# A nanobody against an Azospira STAS domain

The target is a STAS domain-containing protein from Azospira. The site centres on a helix carrying the target's acidic Asp29 and Glu30 beside nonpolar Leu32, Ala33 and Leu34.

Target sequence: MEMKTHSADGVMHLALQGEFTIYDAGIKDELLALCAGPRVEIDLSQVNEIDSVGVQLLLLVLRQAQMQQRSLRLVALHPAVNTMFELYDLHQTFGLDNNGELPS

Starting nanobody: EVQLQESGGGLVQAGGSLRLSCAASGSILSDYDTGWYRQAPGKQREVVAVILRSGKTLYVDSVKGRFTISRDNAKNTVYLQMNSLKPEDTAVYYCNVLLDDETGLLEWGKGTLVTVSS

A second target helix contributes Gln64, Met67 and Gln68, with Arg70 in a nearby loop. All structures and binding effects here are computed from models, not measured. Every replacement is in the nanobody, whose numbering is sequential.

## The CDR2 face and neighbouring loops

Does Leu58→Ile + Leu106→Pro bind more strongly than the starting design?

Prediction: No, binding weakens sharply, and no reliable pose emerges. Leu58 in CDR2 normally rests against target Glu30 and Leu34, while Leu106 in CDR3 only grazes the target. Isoleucine's branching near the backbone may fit poorly, or proline may distort CDR3.

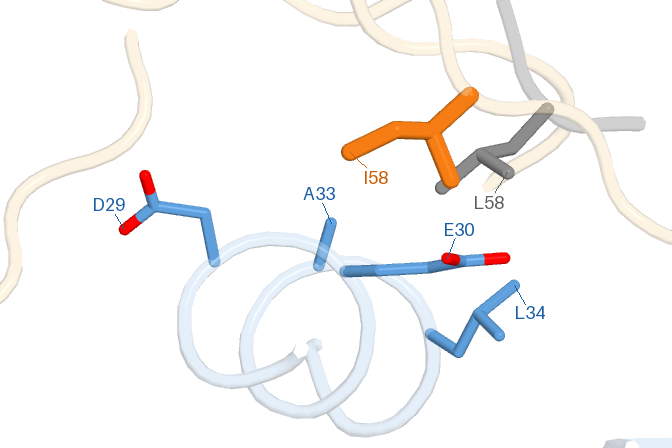
Leu58→Ile beside target Asp29, Glu30, Ala33 and Leu34, with the old side chain gray, the new one orange and target residues blue. Here and below, any dashes link polar atoms that lie close in one sampled model; the text counts only contacts that most of the models share.

Is Leu58→Phe + Gly104→Tyr bad news for binding?

Prediction: Yes, binding suffers badly, with no convincing placement on the target. Gly104 in CDR3 ordinarily hydrogen-bonds through its backbone to target Arg70. An aromatic ring could crowd either that spot or the space Leu58 fills.

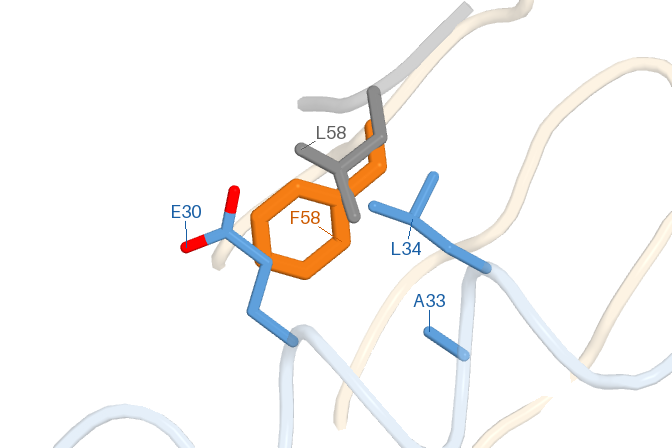
Leu58→Phe beside target Glu30, Ala33 and Leu34.

Should Asp33→Tyr + Lys56→Arg go into affinity maturation?

Prediction: Optional; binding seems unaffected. In CDR1, tyrosine removes a like-charge pairing with target Asp29, hydrogen-bonds to it and touches target Leu32. In CDR2, arginine preserves the salt bridge to target Glu30. The nanobody's Lys43 loses its bridge to target Asp9, perhaps offsetting any gain. The starting design stays.

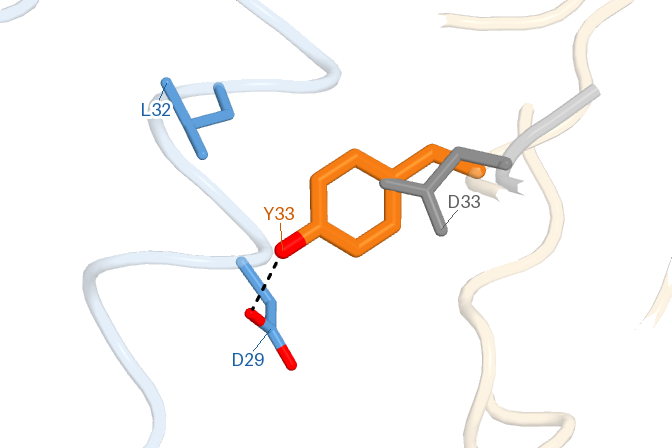
Asp33→Tyr beside target Asp29 and Leu32.

Is Asp33→Glu + Leu58→Gly a gain-of-binding variant?

Prediction: No, it loses heavily and has no dependable pose. Glutamate keeps a negative charge near target Asp29, while glycine removes the side chain covering target Glu30 and Leu34. Either could hurt.

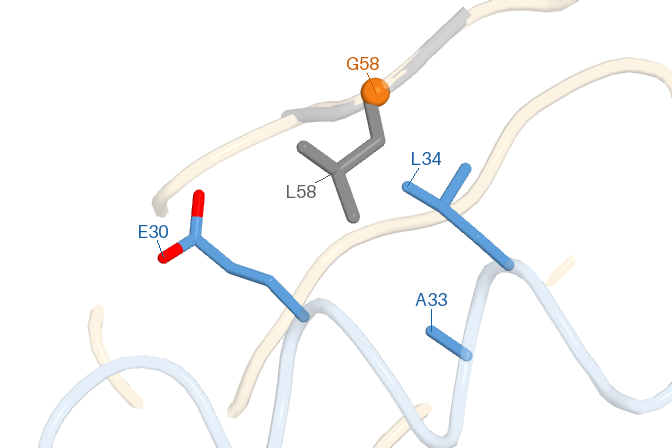
Leu58→Gly, overlaid on the earlier pose, beside target Glu30, Ala33 and Leu34.

## CDR3 and the second helix

Does Tyr59→Leu + Thr103→Pro compromise binding?

Prediction: Yes, severely; the complex is no longer confidently modelled. Tyr59 in CDR2 only brushes target Thr5, but Thr103 lies against target Met67 and makes a backbone hydrogen bond to target Gln68. Proline, with its constrained backbone and missing amide hydrogen, may disrupt that arrangement.

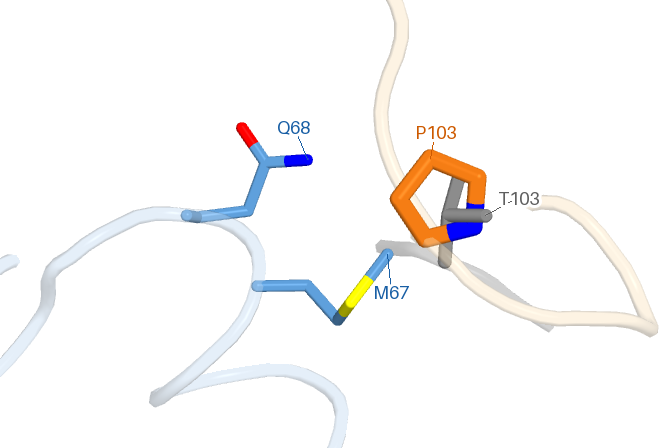
Thr103→Pro beside target Met67 and Gln68.

Does Leu105→Lys + Leu106→Val bring stronger binding than the best design so far?

Prediction: Yes, stronger binding results. Before and after, position 105 just grazes target Gln68, and position 106 target Ala36 and Arg70, so their own contacts explain little. Elsewhere, the nanobody's Leu98 and Asp101 now meet target Leu32, and its Val47 meets target Met12, suggesting a subtle reseating. This pair is carried forward.

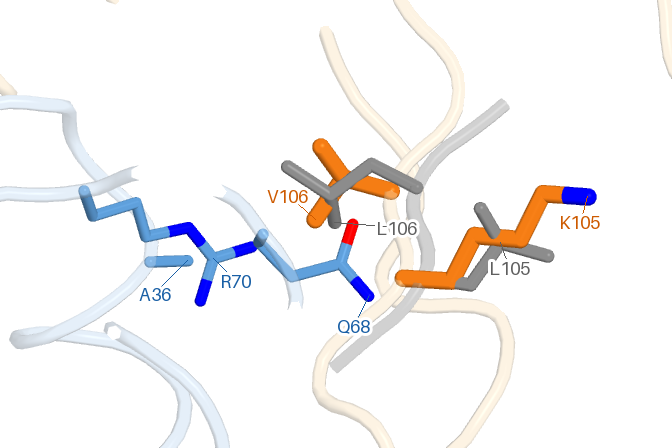
Leu105→Lys + Leu106→Val beside target Ala36, Gln68 and Arg70.

Is Val50→Arg + Asp101→Ser bad news for binding?

Prediction: Yes, binding falls steeply, leaving no trustworthy pose. Val50 in CDR2 sits on target Ala33, a nonpolar spot that may reject a charge. Asp101, although close to the like-charged target Asp29, touches target Leu32 and bonds through its backbone to target Gln64; serine might unsettle this.

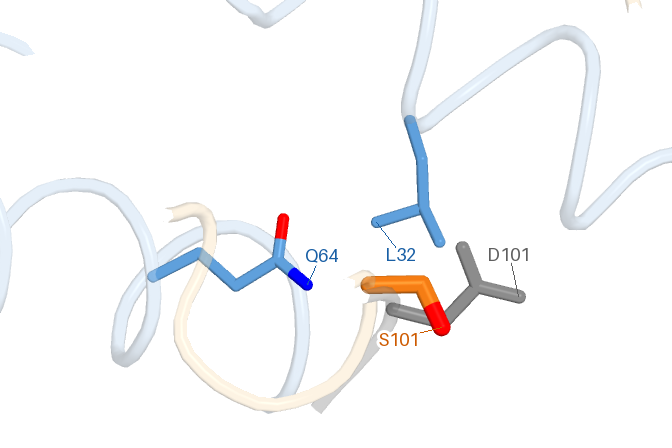
Asp101→Ser beside target Leu32 and Gln64.

Should Gly104→Leu + Val106→Leu go into affinity maturation?

Prediction: No; it seems to undermine binding badly, and the placement becomes uncertain. Leucine at 106 was compatible with a pose in the starting design, so suspicion falls on position 104. Its backbone bond to target Arg70 may depend on glycine's small size or flexibility.

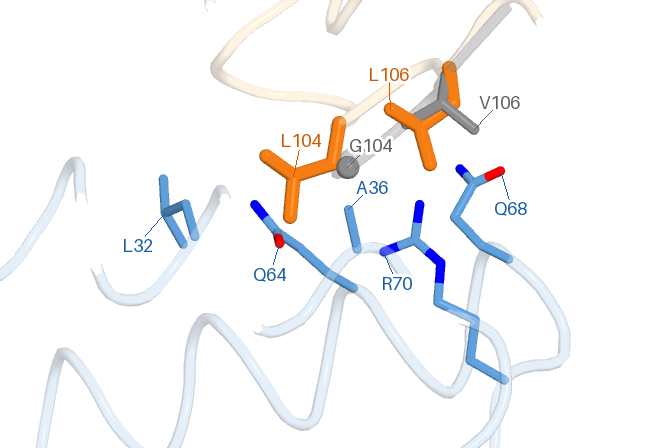
Gly104→Leu + Val106→Leu, overlaid on the earlier pose, beside target Leu32, Ala36, Gln64, Gln68 and Arg70.

Is Asp101→Thr + Gly104→Ile a gain-of-binding variant?

Prediction: No, it loses a great deal, with no reliable docking. Both positions had backbone bonds, to target Gln64 and Arg70 respectively. The new side chains branch near the backbone and may prevent CDR3 from taking the required shape.

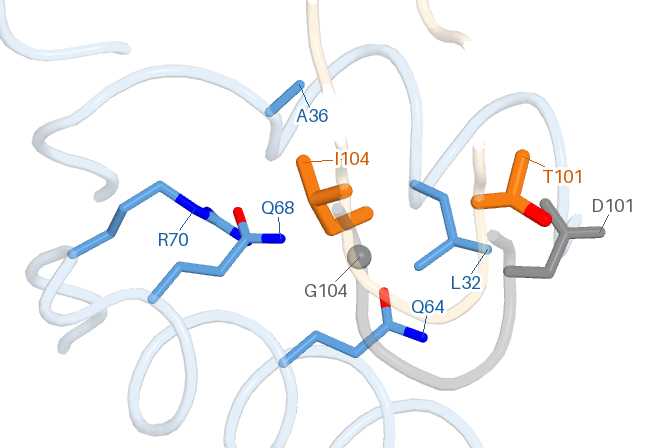
Asp101→Thr + Gly104→Ile beside target Leu32, Ala36, Gln64, Gln68 and Arg70.

## The acidic helix and its surroundings

Does Leu52→Phe + Asp100→Asn compromise binding?

Prediction: Yes, binding is compromised. Phe52 in CDR2 keeps leucine's contacts with target Asp29 and Glu30 and also reaches target Ala33. However, position 100 in CDR3 loses its faint touch on target Gln64, and the nanobody's Tyr59 loses a backbone bond to target Thr5. The larger ring may shift the nanobody.

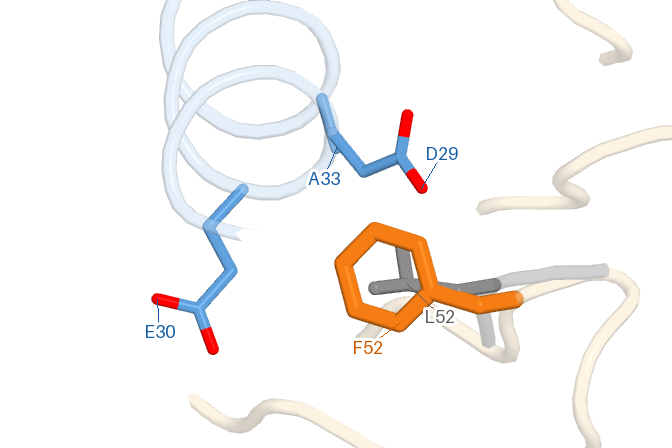
Leu52→Phe beside target Asp29, Glu30 and Ala33.

Does Asp33→Asn + Asp100→Tyr bind more strongly than the best design so far?

Prediction: No; binding roughly matches it. Asn33 trades repulsion from target Asp29 for a hydrogen bond to its backbone and touches target Ala33. The nanobody's Arg53 gains a salt bridge to that aspartate, while position 100 stays peripheral. These favorable-looking contacts do not explain the flat result, and the pair is dropped.

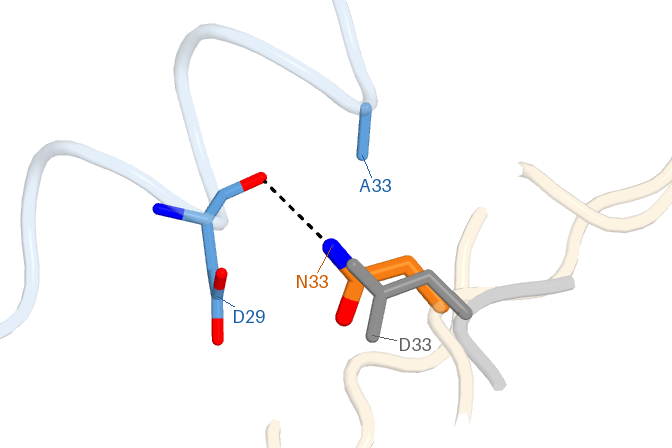
Asp33→Asn beside target Asp29 and Ala33.

Is Lys56→Tyr + Gly104→Tyr bad news for binding?

Prediction: Yes, binding suffers greatly, and no clear pose remains. Tyrosine cannot reproduce Lys56's salt bridge to target Glu30, and position 104 again takes on bulk where its backbone met target Arg70. Either may be responsible.

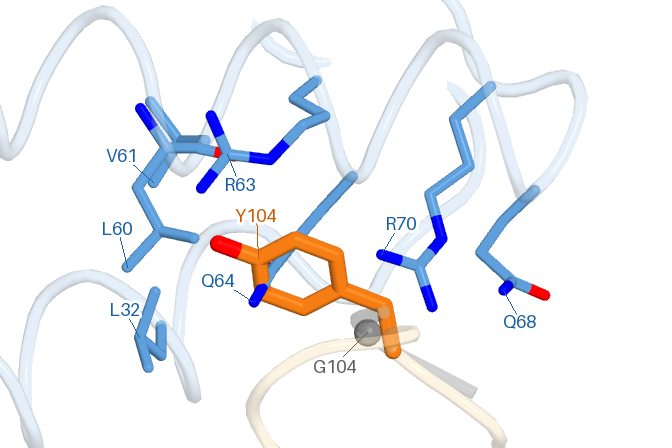
Gly104→Tyr, overlaid on the earlier pose, beside target Leu32, Leu60, Arg63, Gln64, Gln68 and Arg70.

Should Asn96→Val + Val106→Tyr go into affinity maturation?

Prediction: No; it seems very damaging, with no credible pose. Both original residues only skim the target near its Ala36, so lost contacts hardly account for this. A change in CDR3's shape is one possibility.

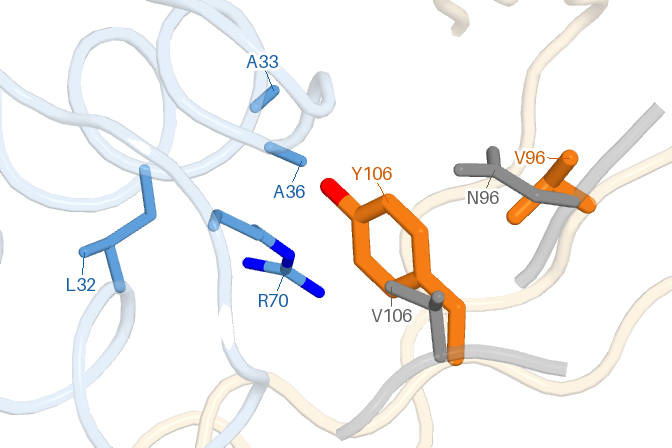
Asn96→Val + Val106→Tyr beside target Leu32, Ala33, Ala36 and Arg70.

Is Val50→Tyr + Asp100→Asn a gain-of-binding variant?

Prediction: No, the effect is about neutral, and the pair is not kept. Tyr50 still rests on target Ala33 and adds a hydrogen bond to its backbone, while the nanobody's Glu46 loses its bond to target Ser7. Asn100 still grazes target Gln64. Its tolerance here points toward Phe52 in the earlier loss, without proving it.

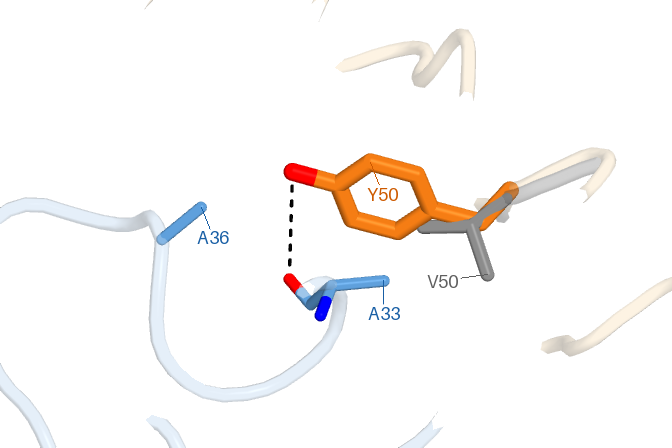
Val50→Tyr beside target Ala33 and Ala36.

Does Asp33→Ile + Leu58→Met compromise binding?

Prediction: It doesn't; it strengthens it. Ile33 replaces a repelling charge with packing against target Asp29, Leu32 and Ala33, and the nanobody's Arg53 bridges to that aspartate. Flexible, unbranched Met58 retains leucine's contacts with target Glu30 and Leu34. Some framework contacts, with target Ser7, Met12 and Gly37, are lost. Better nonpolar fit may explain the gain, though neither replacement is isolated. Both are carried forward.

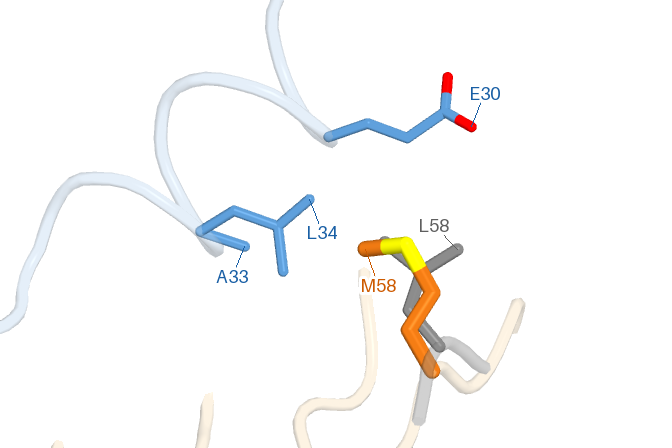
Leu58→Met beside target Glu30, Ala33 and Leu34.

Does Arg53→Tyr + Lys56→Asn bring stronger binding than the best design so far?

Prediction: No, binding weakens greatly. Tyr53 in CDR2 touches target Asp29 but cannot keep arginine's salt bridge. Asn56 gives up the bridge to target Glu30 and makes no lasting contact. This suggests the acidic patch needs positive partners.

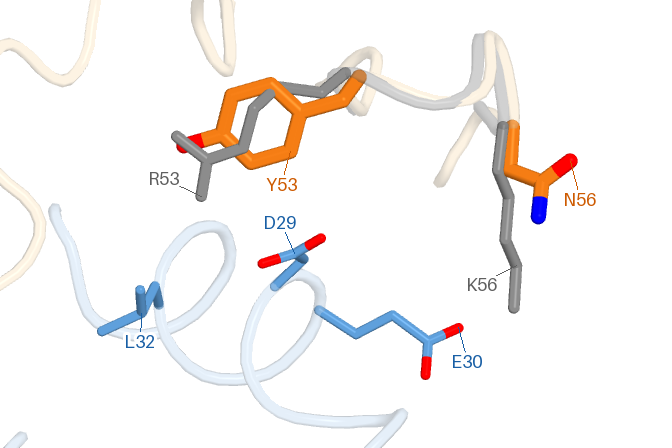
Arg53→Tyr + Lys56→Asn beside target Asp29, Glu30 and Leu32.

## The whole interface

The best design overall carries Asp33→Ile + Leu58→Met + Leu105→Lys + Leu106→Val. Its predicted binding is far better than the start's, although the modelled interface is only moderately confident.

Final nanobody: EVQLQESGGGLVQAGGSLRLSCAASGSILSDYITGWYRQAPGKQREVVAVILRSGKTMYVDSVKGRFTISRDNAKNTVYLQMNSLKPEDTAVYYCNVLLDDETGKVEWGKGTLVTVSS

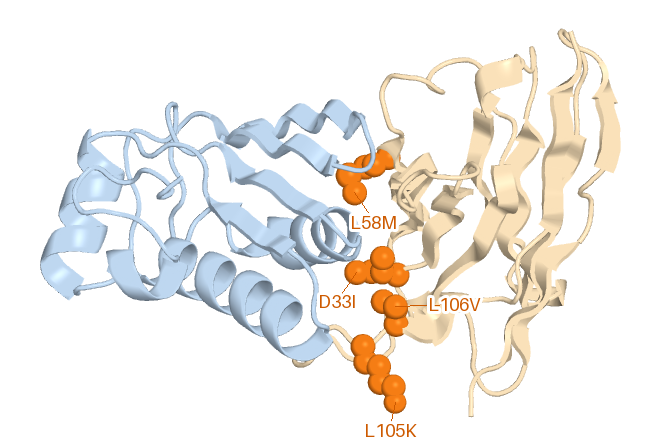
The final complex, with the target pale blue, the nanobody pale orange and side chains that differ from the start as orange spheres.

What does this target want from a binder?

The predictions favor positive side chains at nanobody positions 53 and 56, facing target Asp29 and Glu30. Around them, they favor moderately sized nonpolar residues: Ile33 and Leu98 against target Leu32, Val50 on target Ala33, Leu52 along the acidic pair, and Met58 or leucine against target Leu34. In CDR3, they favor keeping Asp101, Thr103 and Gly104, whose backbones bond to target Gln64, Gln68 and Arg70, followed by Lys105 and Val106.

Because replacements came in pairs, the warnings are inferences. The predictions argue against any side chain at 104, proline in this stretch of CDR3, arginine at 50, phenylalanine at 52, isoleucine, phenylalanine or glycine at 58, and neutralizing positions 53 and 56 together.